Biochemist: A loop phenylalanine catches my eye on this target, TNF receptor-associated factor 6-A-like from *Hydra vulgaris*, because so many of its neighbours are acidic. The binder is a nanobody, and both chains are numbered straight through from their first residue.
Target sequence: MESLDAEKFGGFDVHFLQELSDDHECPICKLALRKPILTKCGHRLCLSCSEEMRKRKNGVLVCPLDNTNLKPEQTFRDKAIERAVLQLKVKCNNFLKSCQWTGELKRIDV
Starting binder: QVQLQESGGGLVQAGGSLRLSCAASGNIDSTNRMGWYRQAPGKEREFVAAISWRGVTRYADSVKGRFTISRDNAKNTVYLQMNSLKPEDTAVYYCASLTSGYWGQGTQVTVSS

Here is the predicted structure of the unmutated complex.
């Protein structure tokens, strides 16, 4: 039985109708931010990407863009960016090019 | 628990091409997002390209149009086709599992003018 969570950690693995803005891309996984956090140094990561890095580095998160060490209290969920990403328009995630469906990202999470 | 093995590096003249390979073994769940980074002497490691299991790609601006990342999911292998190589592409190229943080040993690419 295939899991609905066949995606592992990281951001949304989907094709957007427009080029993904850098503000909506996770610098760790290079995918659209999923459950983004905002760091004290002004950068955004997927929550799961940050948690995986901490797991590998004894609780230490290092910003991949500027090497700032980040304590847990120096990161915060960014609900505004989360909403913005979920409203982006995506194409069907089928490998077949005949799929014509498009819609907001949040609808494929439902 | 994934092991990454790069191959395909070498010496090439400017304007030439190389194809790097990265064979992954072990926990396939850790290979959902694979990519290439490079590090030149005296510089920080920089992102080159990434590809997801579903084929979503991203490239650094410095390589767009010249490099192509691809993968063969049946062989759990990721490729980097490098065309129109320039001396500034000289670096050690590392394969990586982006979210799980596993790295290969690196393969040297040297582009002579």
């Amino acid at each position: 039985m295939e899991s609905l969570d066949a995606e592992k950690f990281g951001g949304f693995d989907v094709h957007f109708l427009q080029e993904l803005s850098d503000d909506h891309e996770c610098p760790i996984c290079k995918l659209a931010l999923r459950k983004p956090i905002l760091t004290k140094c002004g950068h955004r990561l997927c929550l799961s990407c940050s948690e995986e890095m901490r797991k590998r580095k004894n609780g230490v998160l290092v910003c991949p863009l500027d090497n700032t060490n980040l304590k847990p209290e120096q990161t915060f969920r960014d609900k505004a960016i989360e909403r913005a990403v979920l409203q982006l328009k995506v194409k069907c995630n089928n490998f077949l090019k005949s799929c014509q469906w498009t819609g907001e990202l949040k609808r494929i999470d439902v | 628990q994934v092991q990454l093995q790069e191959s395909g590096g070498g010496l090439v003249q400017a304007g030439g091409s190389l194809r790097l390979s990265c064979a992954a073994s072990g926990n396939i769940d850790s290979t959902n997002r694979m990519g290439w980074y490079r590090q030149a002497p005296g510089k920080e490691r920089e992102f080159v390209a990434a590809i997801s299991w579903r084929g979503v790609t991203r490239y650094a601006d410095s390589v767009k149009g010249r490099f192509t990342i691809s993968r063969d999911n049946a062989k759990n292998t990721v490729y980097l086709q490098m065309n129109s190589l320039k001396p500034e592409d000289t670096a050690v190229y590392y394969c990586a599992s982006l979210t799980s943080g596993y790295w290969g040993q690196g393969t040297q690419v040297t582009v002579s003018s």
How does that phenylalanine meet the binder?

Structural biologist: It is the target's Phe9. In the starting model, binder Thr99 in CDR3 packs against it, and binder Arg33 in CDR1 hydrogen-bonds to its backbone. Nearby, CDR2 faces the target's Asp13, Val14 and His15, while binder Leu98 in CDR3 lies on the target's Cys29 and Lys30. Structures and outcomes alike are computed here, so experiments could tell a different story.

Biochemist: Then the starting design is our first reference. Does the binder bind the target better with N32D/L98M, one swap in CDR1 and one in CDR3?

Structural biologist: No, much worse, by prediction. In the reference, binder Asn32 only grazes the target's Glu7, while Leu98 packs on Cys29 and Lys30. The candidate has no reliably modelled interface. Asp32 may be unwelcome so near acidic Glu7, but the swaps came together, so neither can be singled out. The reference stays.

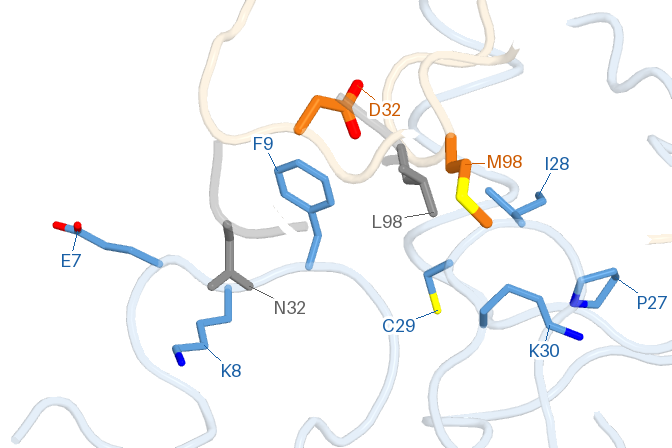
Close-up of N32D/L98M near the target's Glu7, Phe9, Cys29 and Lys30, with the old side chains gray, the new ones orange and the target's residues blue. These views use one predicted model apiece and draw its polar contacts as dashes; the text goes by what most predictions agree on, which may be fewer bonds.

Biochemist: Further along CDR3, how does S100R change affinity for the target?

Structural biologist: It probably lowers it, and by a lot in the predictions. Binder Ser100 gives a backbone hydrogen bond to the target's Arg56, and with Arg100 the model no longer settles on a dependable placement. A likely reason is that a large, charged side chain is a poor replacement for a small serine here. We keep the reference.

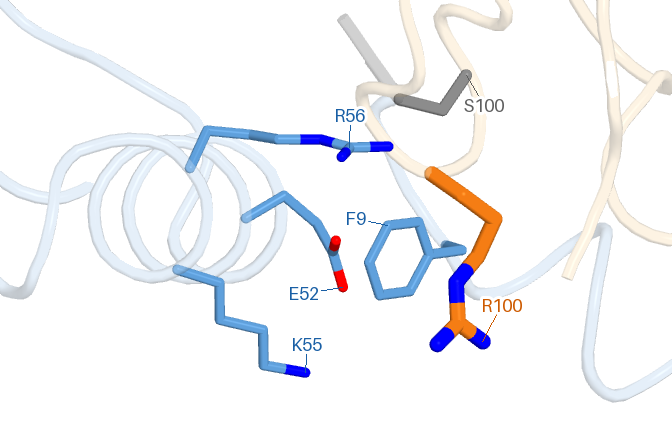
Close-up of S100R near the target's Phe9, Glu52, Lys55 and Arg56.

Biochemist: If it isn't too much trouble, could you let me know whether D29G/L98I is likely to hurt the interaction with the target? That is CDR1 and CDR3 again.

Structural biologist: Yes, it likely hurts it, with a large predicted loss. Binder Asp29 has no steady partner in the reference, whereas Leu98 packs on the target's Cys29 and Lys30. The candidate's interface can't be modelled with confidence. Isoleucine is as greasy as leucine but shaped differently, which may matter, though the paired glycine leaves the cause open. The reference is unchanged.

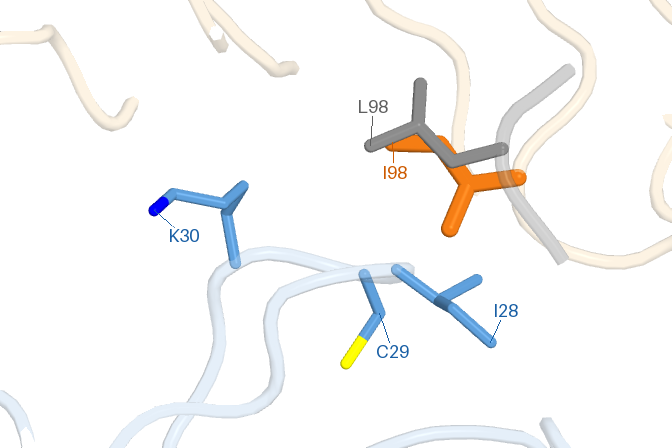
Close-up of L98I near the target's Ile28, Cys29 and Lys30.

Biochemist: Next is N32P/S52I, in CDR1 and CDR2. Please indicate whether it raises, lowers or preserves binding to the target.

Structural biologist: It lowers it, far below the reference in the predictions. Binder Ser52 hydrogen-bonds to the target's Asp13, while Asn32 has only a glancing contact with Glu7. With both swaps, no trustworthy arrangement emerges. Isoleucine's side chain can't hydrogen-bond to Asp13, which may contribute, but proline arrived at the same time. The reference holds.

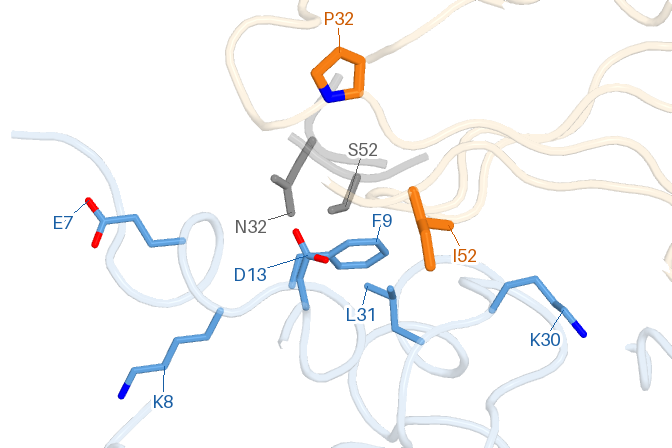
Close-up of N32P/S52I near the target's Glu7, Phe9, Asp13, Lys30 and Leu31.

Biochemist: Does the binder bind the target better with G101L, near the end of CDR3?

Structural biologist: No, worse, according to the predictions, though the drop is not among the largest. Binder Gly101 has only a slight contact with the target's Arg56, and the leucine version gives no clear interface to inspect. The added bulk may be hard to accommodate, but the contacts don't show why. This candidate is set aside.

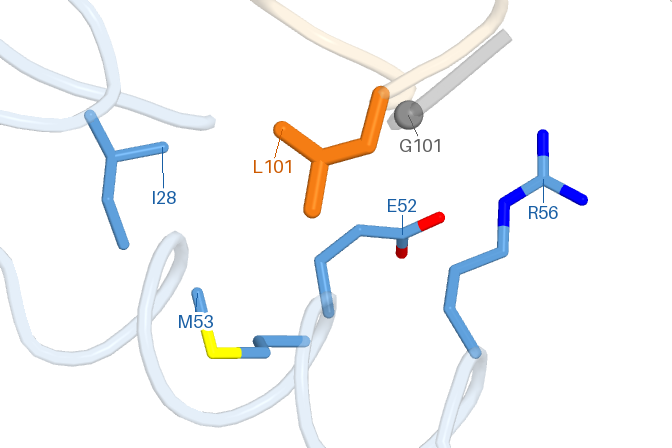
Close-up of G101L near the target's Ile28, Glu52, Met53 and Arg56.

Biochemist: Back to Ser100, this time with an acid. How does S100D change affinity for the target?

Structural biologist: It probably lowers it, again by a large predicted margin. The reference has the Ser100 backbone hydrogen bond to the target's Arg56; the Asp100 candidate has no pose worth trusting. An acid opposite an arginine might sound attractive, yet both charged replacements do badly. Perhaps this spot simply prefers a small, uncharged side chain. The reference remains.

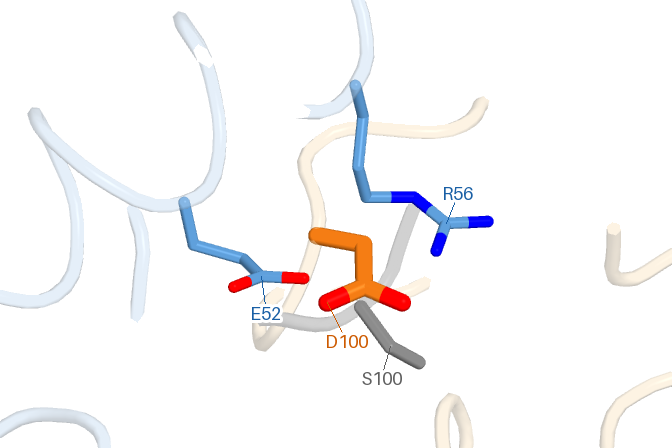
Close-up of S100D near the target's Glu52 and Arg56.

Biochemist: If it isn't too much trouble, could you let me know whether T99V is likely to hurt the interaction with the target? This is the CDR3 residue that meets Phe9.

Structural biologist: No, it should actually help, and the predicted gain is large. Binder Thr99 packs only on the target's Phe9. Val99 packs on Phe9, Cys29, Cys49 and Glu52, and its backbone hydrogen-bonds to Arg56. Trading a hydroxyl for a fully greasy side chain plausibly suits the phenylalanine and cysteines. Elsewhere, binder Arg54 gains a salt bridge with Glu7, and Arg58 packs on Glu25. This candidate becomes the reference.

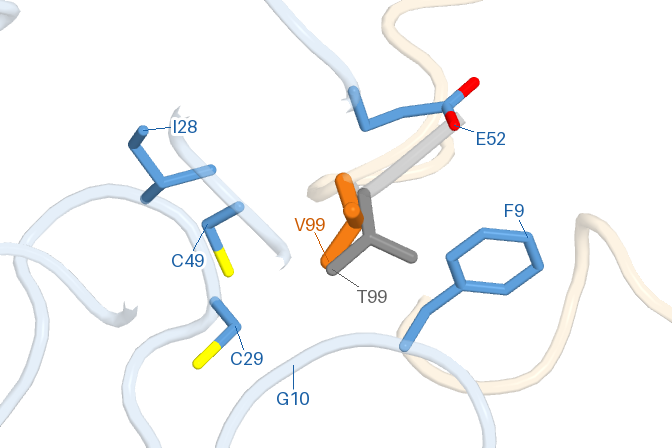
Close-up of T99V near the target's Phe9, Cys29, Cys49 and Glu52.

Biochemist: With Val99 in place, consider R54L/V56I in CDR2. Does it raise, lower or preserve binding to the target?

Structural biologist: It lowers it, with a large predicted loss. In the new reference, binder Arg54 forms a salt bridge with the target's Glu7 and packs on Asp13 and Phe95. Val56 packs on Asp13, Val14, His15 and Leu31. The candidate yields no convincing interface. Leucine can't replace arginine's charge, a possible cause, but the swaps aren't separated here. The Val99 design stays the reference.

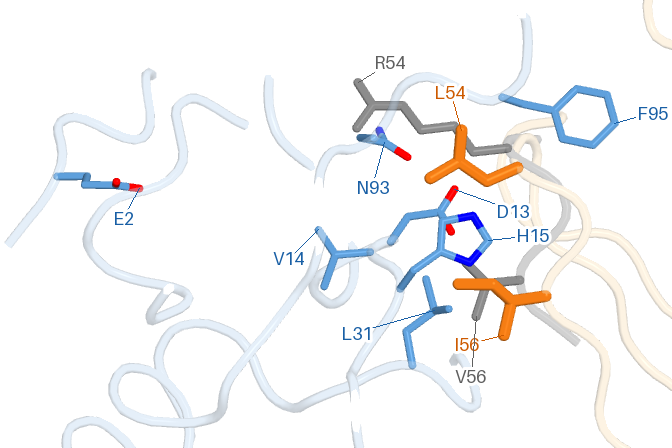
Close-up of R54L/V56I near the target's Asp13, Val14, His15, Leu31 and Phe95.

Biochemist: Does the binder bind the target better with R58K, also in CDR2?

Structural biologist: Yes, better, by prediction. Binder Arg58 has salt bridges with the target's Asp22 and Glu25 and packs on Glu25 and Lys30. Lys58 keeps the packing and the Glu25 salt bridge, but the Asp22 one is absent from this model, and Val56 no longer packs on Asp13. Positive charge still suits this acidic patch, though the contacts don't explain why lysine comes out ahead. The reference now carries Lys58 with Val99.

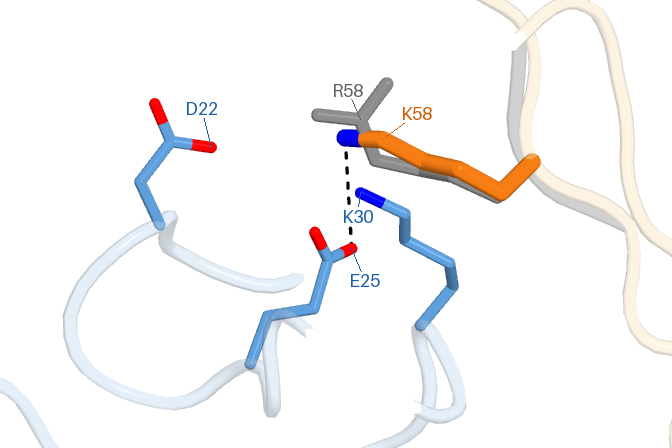
Close-up of R58K near the target's Asp22, Glu25 and Lys30.

Biochemist: How does reversing a charge in CDR2, with R54E, change affinity for the target?

Structural biologist: It probably lowers it, and severely in the predictions. Binder Arg54 packs on the target's Asp13, hydrogen-bonds to it through its own backbone, and reaches Asp13's backbone with its side chain. Glu54 leaves no dependable pose. Placing an acid beside Asp13 likely brings repulsion. The reference doesn't move.

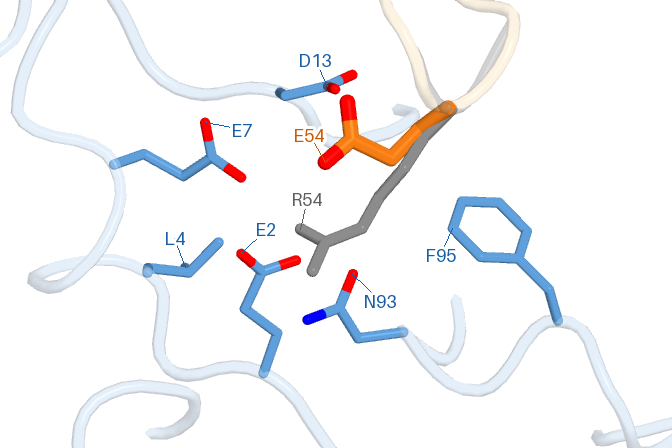
Close-up of R54E laid onto the earlier design's pose, near the target's Glu2, Glu7, Asp13 and Asn93.

Biochemist: If it isn't too much trouble, could you let me know whether N32R/R33N is likely to hurt the interaction with the target? It shifts the arginine one place along CDR1.

Structural biologist: No, it should actually help, by a clear predicted step. Before, binder Asn32 barely meets the target's Phe9, while Arg33 packs on Cys29, Lys30 and Leu31 and hydrogen-bonds to the backbones of Cys29 and Lys30. After, Arg32 packs on Phe9 and forms a salt bridge with Glu2, while Asn33 keeps a hydrogen bond to Cys29's backbone. Binder Ala50 now packs on Lys30, and Ser52 on Leu31. Pairing a positive side chain with Glu2 may help, but the swaps can't be credited separately. Both join the reference.

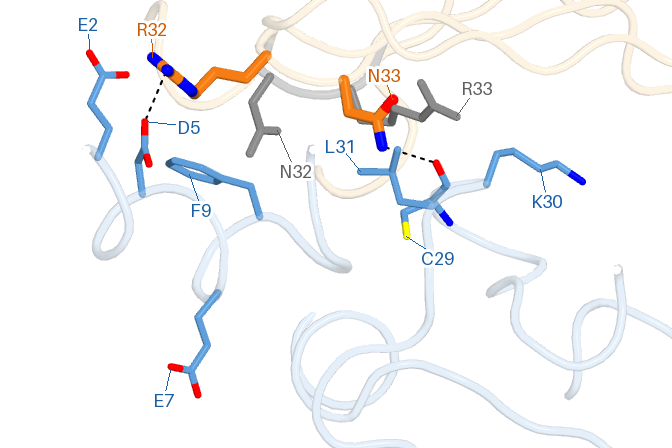
Close-up of N32R/R33N near the target's Glu2, Phe9, Cys29, Lys30 and Leu31.

Biochemist: Now R54N on that design. Does it raise, lower or preserve binding to the target?

Structural biologist: It preserves it, as far as the predictions can tell. Binder Arg54 hydrogen-bonds to the target's Asp13 through its backbone, packs on Asp13 and Asn93, and uses its side chain to reach Asn93's backbone. Asn54 gives up Asn93 but keeps the backbone bond and adds side-chain hydrogen bonds to Asp13 and its backbone. Binder Leu98 also gains packing on Ile28. A neutral polar side chain seems able to compensate here. With no clear gain, Arg54 stays in the reference.

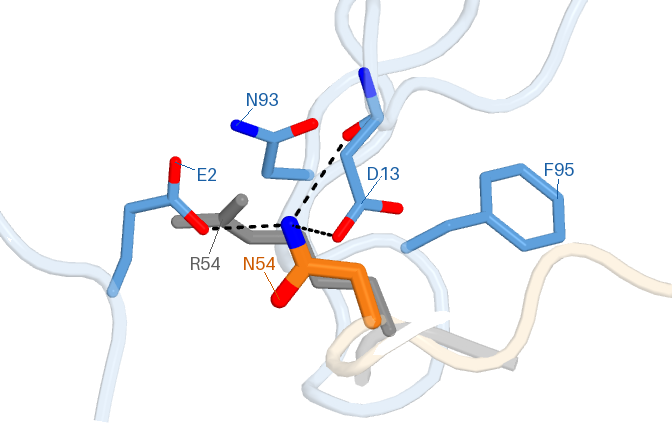
Close-up of R54N near the target's Glu2, Asp13, Asn93 and Phe95.

Biochemist: Does the binder bind the target better with D29S in CDR1?

Structural biologist: No, about the same, by prediction. Binder Asp29 packs on the target's Phe9; Ser29 packs on Leu4 instead. One modest contact replaces another, which may be why little changes. The reference keeps Asp29.

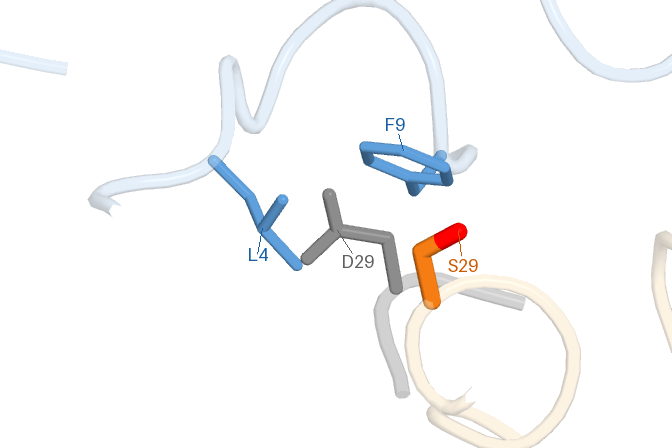
Close-up of D29S near the target's Leu4 and Phe9.

Biochemist: How does V56P, in CDR2, change affinity for the target?

Structural biologist: It probably lowers it, with a large predicted drop. Binder Val56 packs on the target's Val14, His15 and Leu31, and the proline candidate has no credible interface. Proline is greasy too, so its rigidity is the likelier problem. Val56 remains in the reference.

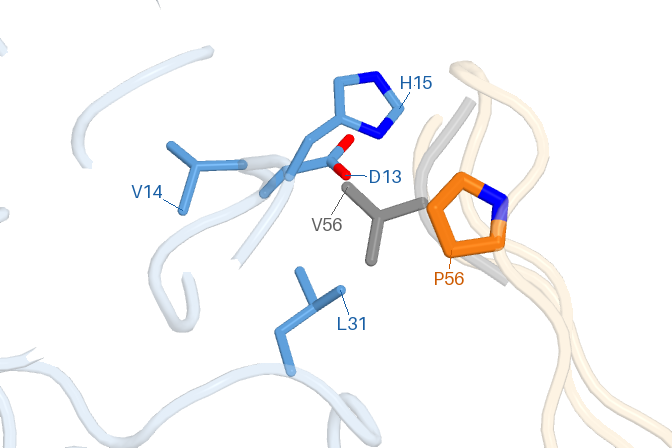
Close-up of V56P near the target's Asp13, Val14, His15 and Leu31.

Biochemist: If it isn't too much trouble, could you let me know whether D29W/G55S is likely to hurt the interaction with the target? One swap is in CDR1, the other in CDR2.

Structural biologist: No, the interaction probably stays the same. Binder Asp29 packs on the target's Phe9, while Trp29 packs on both Phe9 and Met1. Residue 55 only skims His15 with either side chain. Meanwhile binder Arg32 loses its packing on Phe9 and its salt bridge with Glu2. The broad aromatic contact may offset that loss, though the swaps were made together. The reference is retained.

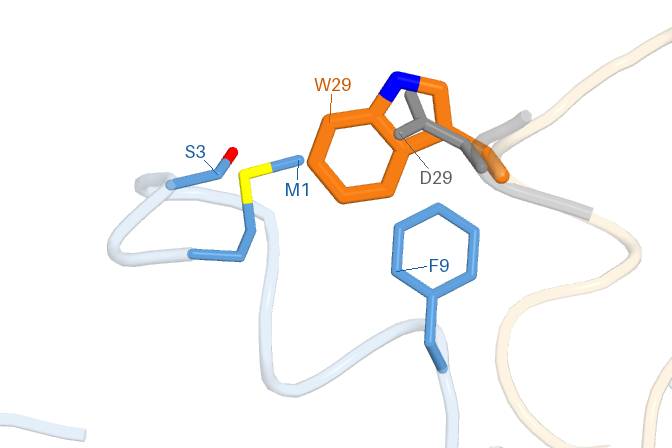
Close-up of D29W near the target's Met1, Ser3 and Phe9.

Biochemist: Position 54 once more, with R54V. Does it raise, lower or preserve binding to the target?

Structural biologist: It lowers it, far below the reference in the predictions. Val54 still packs on the target's Asp13, and its backbone hydrogen-bonds to Asp13 and His15. What disappears is Arg54's contact with Asn93, including the side-chain hydrogen bond to its backbone. Binder Arg32 also loses Phe9, and Val56 loses Val14. Asparagine lost Asn93 as well without a predicted penalty, so the lack of any polar side-chain contact looks like the more plausible weakness. Arg54 stays.

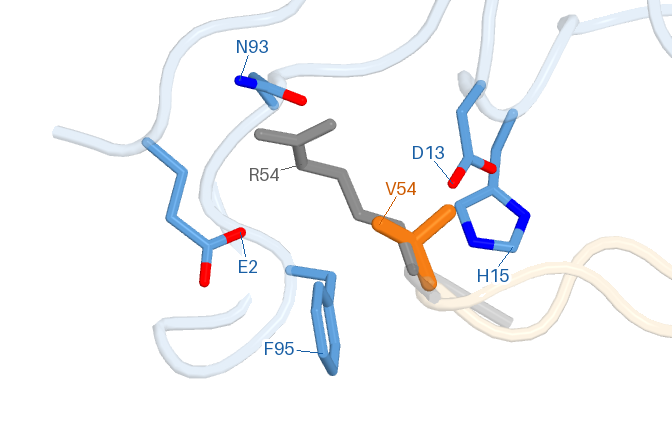
Close-up of R54V near the target's Asp13, His15, Asn93 and Phe95.

Biochemist: Does the binder bind the target better with V99I, a slightly larger greasy residue in CDR3?

Structural biologist: No, about the same, by prediction. Both side chains pack on the target's Cys29, Cys49 and Glu52, and both residues give a backbone hydrogen bond to Arg56. Ile99 also packs on Phe9, but that brings no clear predicted gain. The shared greasy character probably matters more than the extra carbon. The reference keeps Val99.

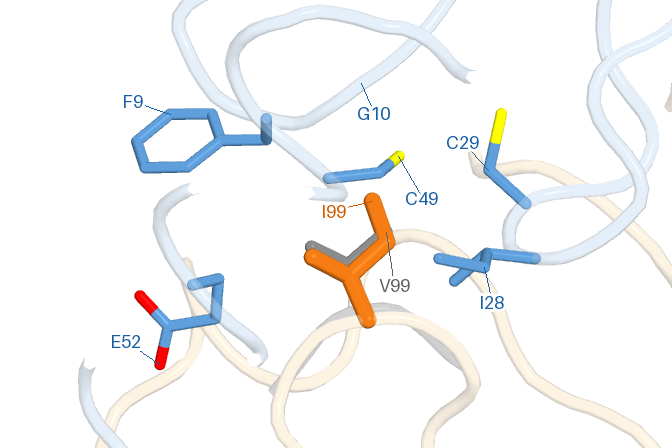
Close-up of V99I near the target's Phe9, Cys29, Cys49 and Glu52.

Biochemist: How does S52V, in CDR2 and on its own this time, change affinity for the target?

Structural biologist: It probably lowers it, by a wide predicted margin. Binder Ser52 hydrogen-bonds to the target's Asp13 and packs on Leu31. Val52 is similar in size, yet the model loses any settled interface. Valine's side chain can't hydrogen-bond, so losing the link to Asp13 is a reasonable explanation. Ser52 stays in the reference.

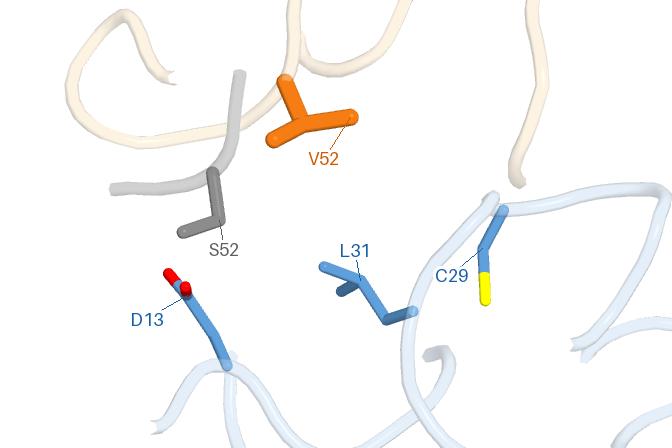
Close-up of S52V near the target's Asp13, Cys29 and Leu31.

Biochemist: If it isn't too much trouble, could you let me know whether D29I, in CDR1, is likely to hurt the interaction with the target?

Structural biologist: Yes, it likely hurts it, with a large predicted loss. Binder Asp29 packs on the target's Phe9, but Ile29 gives no pose to rely on. Serine was tolerated here, as was tryptophan alongside G55S, so the contacts don't explain why isoleucine fares so badly. The reference is unchanged.

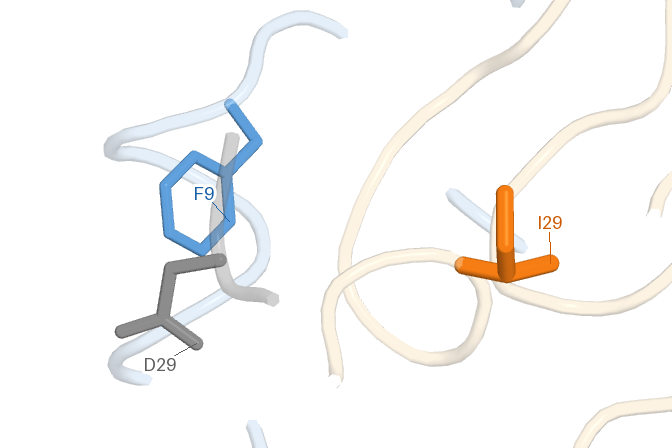
Close-up of D29I laid onto the earlier design's pose, near the target's Phe9.

Biochemist: Which design is the overall best, then?

Structural biologist: It is the reference carrying N32R, R33N, R58K and T99V, predicted to bind far better than the start, with a confidently modelled interface.
Final binder: QVQLQESGGGLVQAGGSLRLSCAASGNIDSTRNMGWYRQAPGKEREFVAAISWRGVTKYADSVKGRFTISRDNAKNTVYLQMNSLKPEDTAVYYCASLVSGYWGQGTQVTVSS

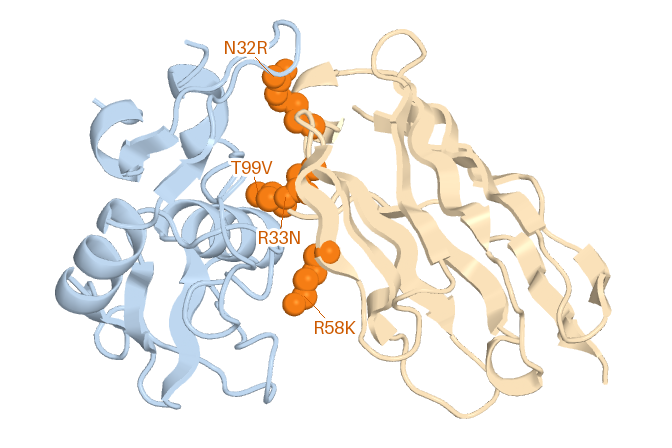
The whole final complex, with the target pale blue, the binder pale orange and the side chains that differ from the start shown as orange spheres.

Biochemist: What does this target want from a binder?

Structural biologist: The predictions favor a greasy residue at binder position 99, beside the target's Phe9, Cys29 and Cys49: valine and isoleucine score alike, and valine clearly beats threonine. At 100, keep the small serine and avoid charge. Gly101 is also best left alone.

In CDR2, Ser52 should keep its hydrogen bond to Asp13, so avoid greasy replacements. Position 54 wants a polar side chain that can work around Asp13, arginine or asparagine, rather than glutamate or valine. Val56 covers Val14, His15 and Leu31, and proline is a poor substitute. Position 58 wants positive charge facing Asp22 and Glu25, with lysine favored over arginine.

In CDR1, Arg32 with Asn33 is favored as a pair, reaching Glu2, Phe9 and Cys29, though their separate shares are unknown. Position 29 is more forgiving, but not of isoleucine. Leu98 packs on Cys29 and Lys30 and is worth keeping, with some doubt, since its replacements were only tried alongside other swaps.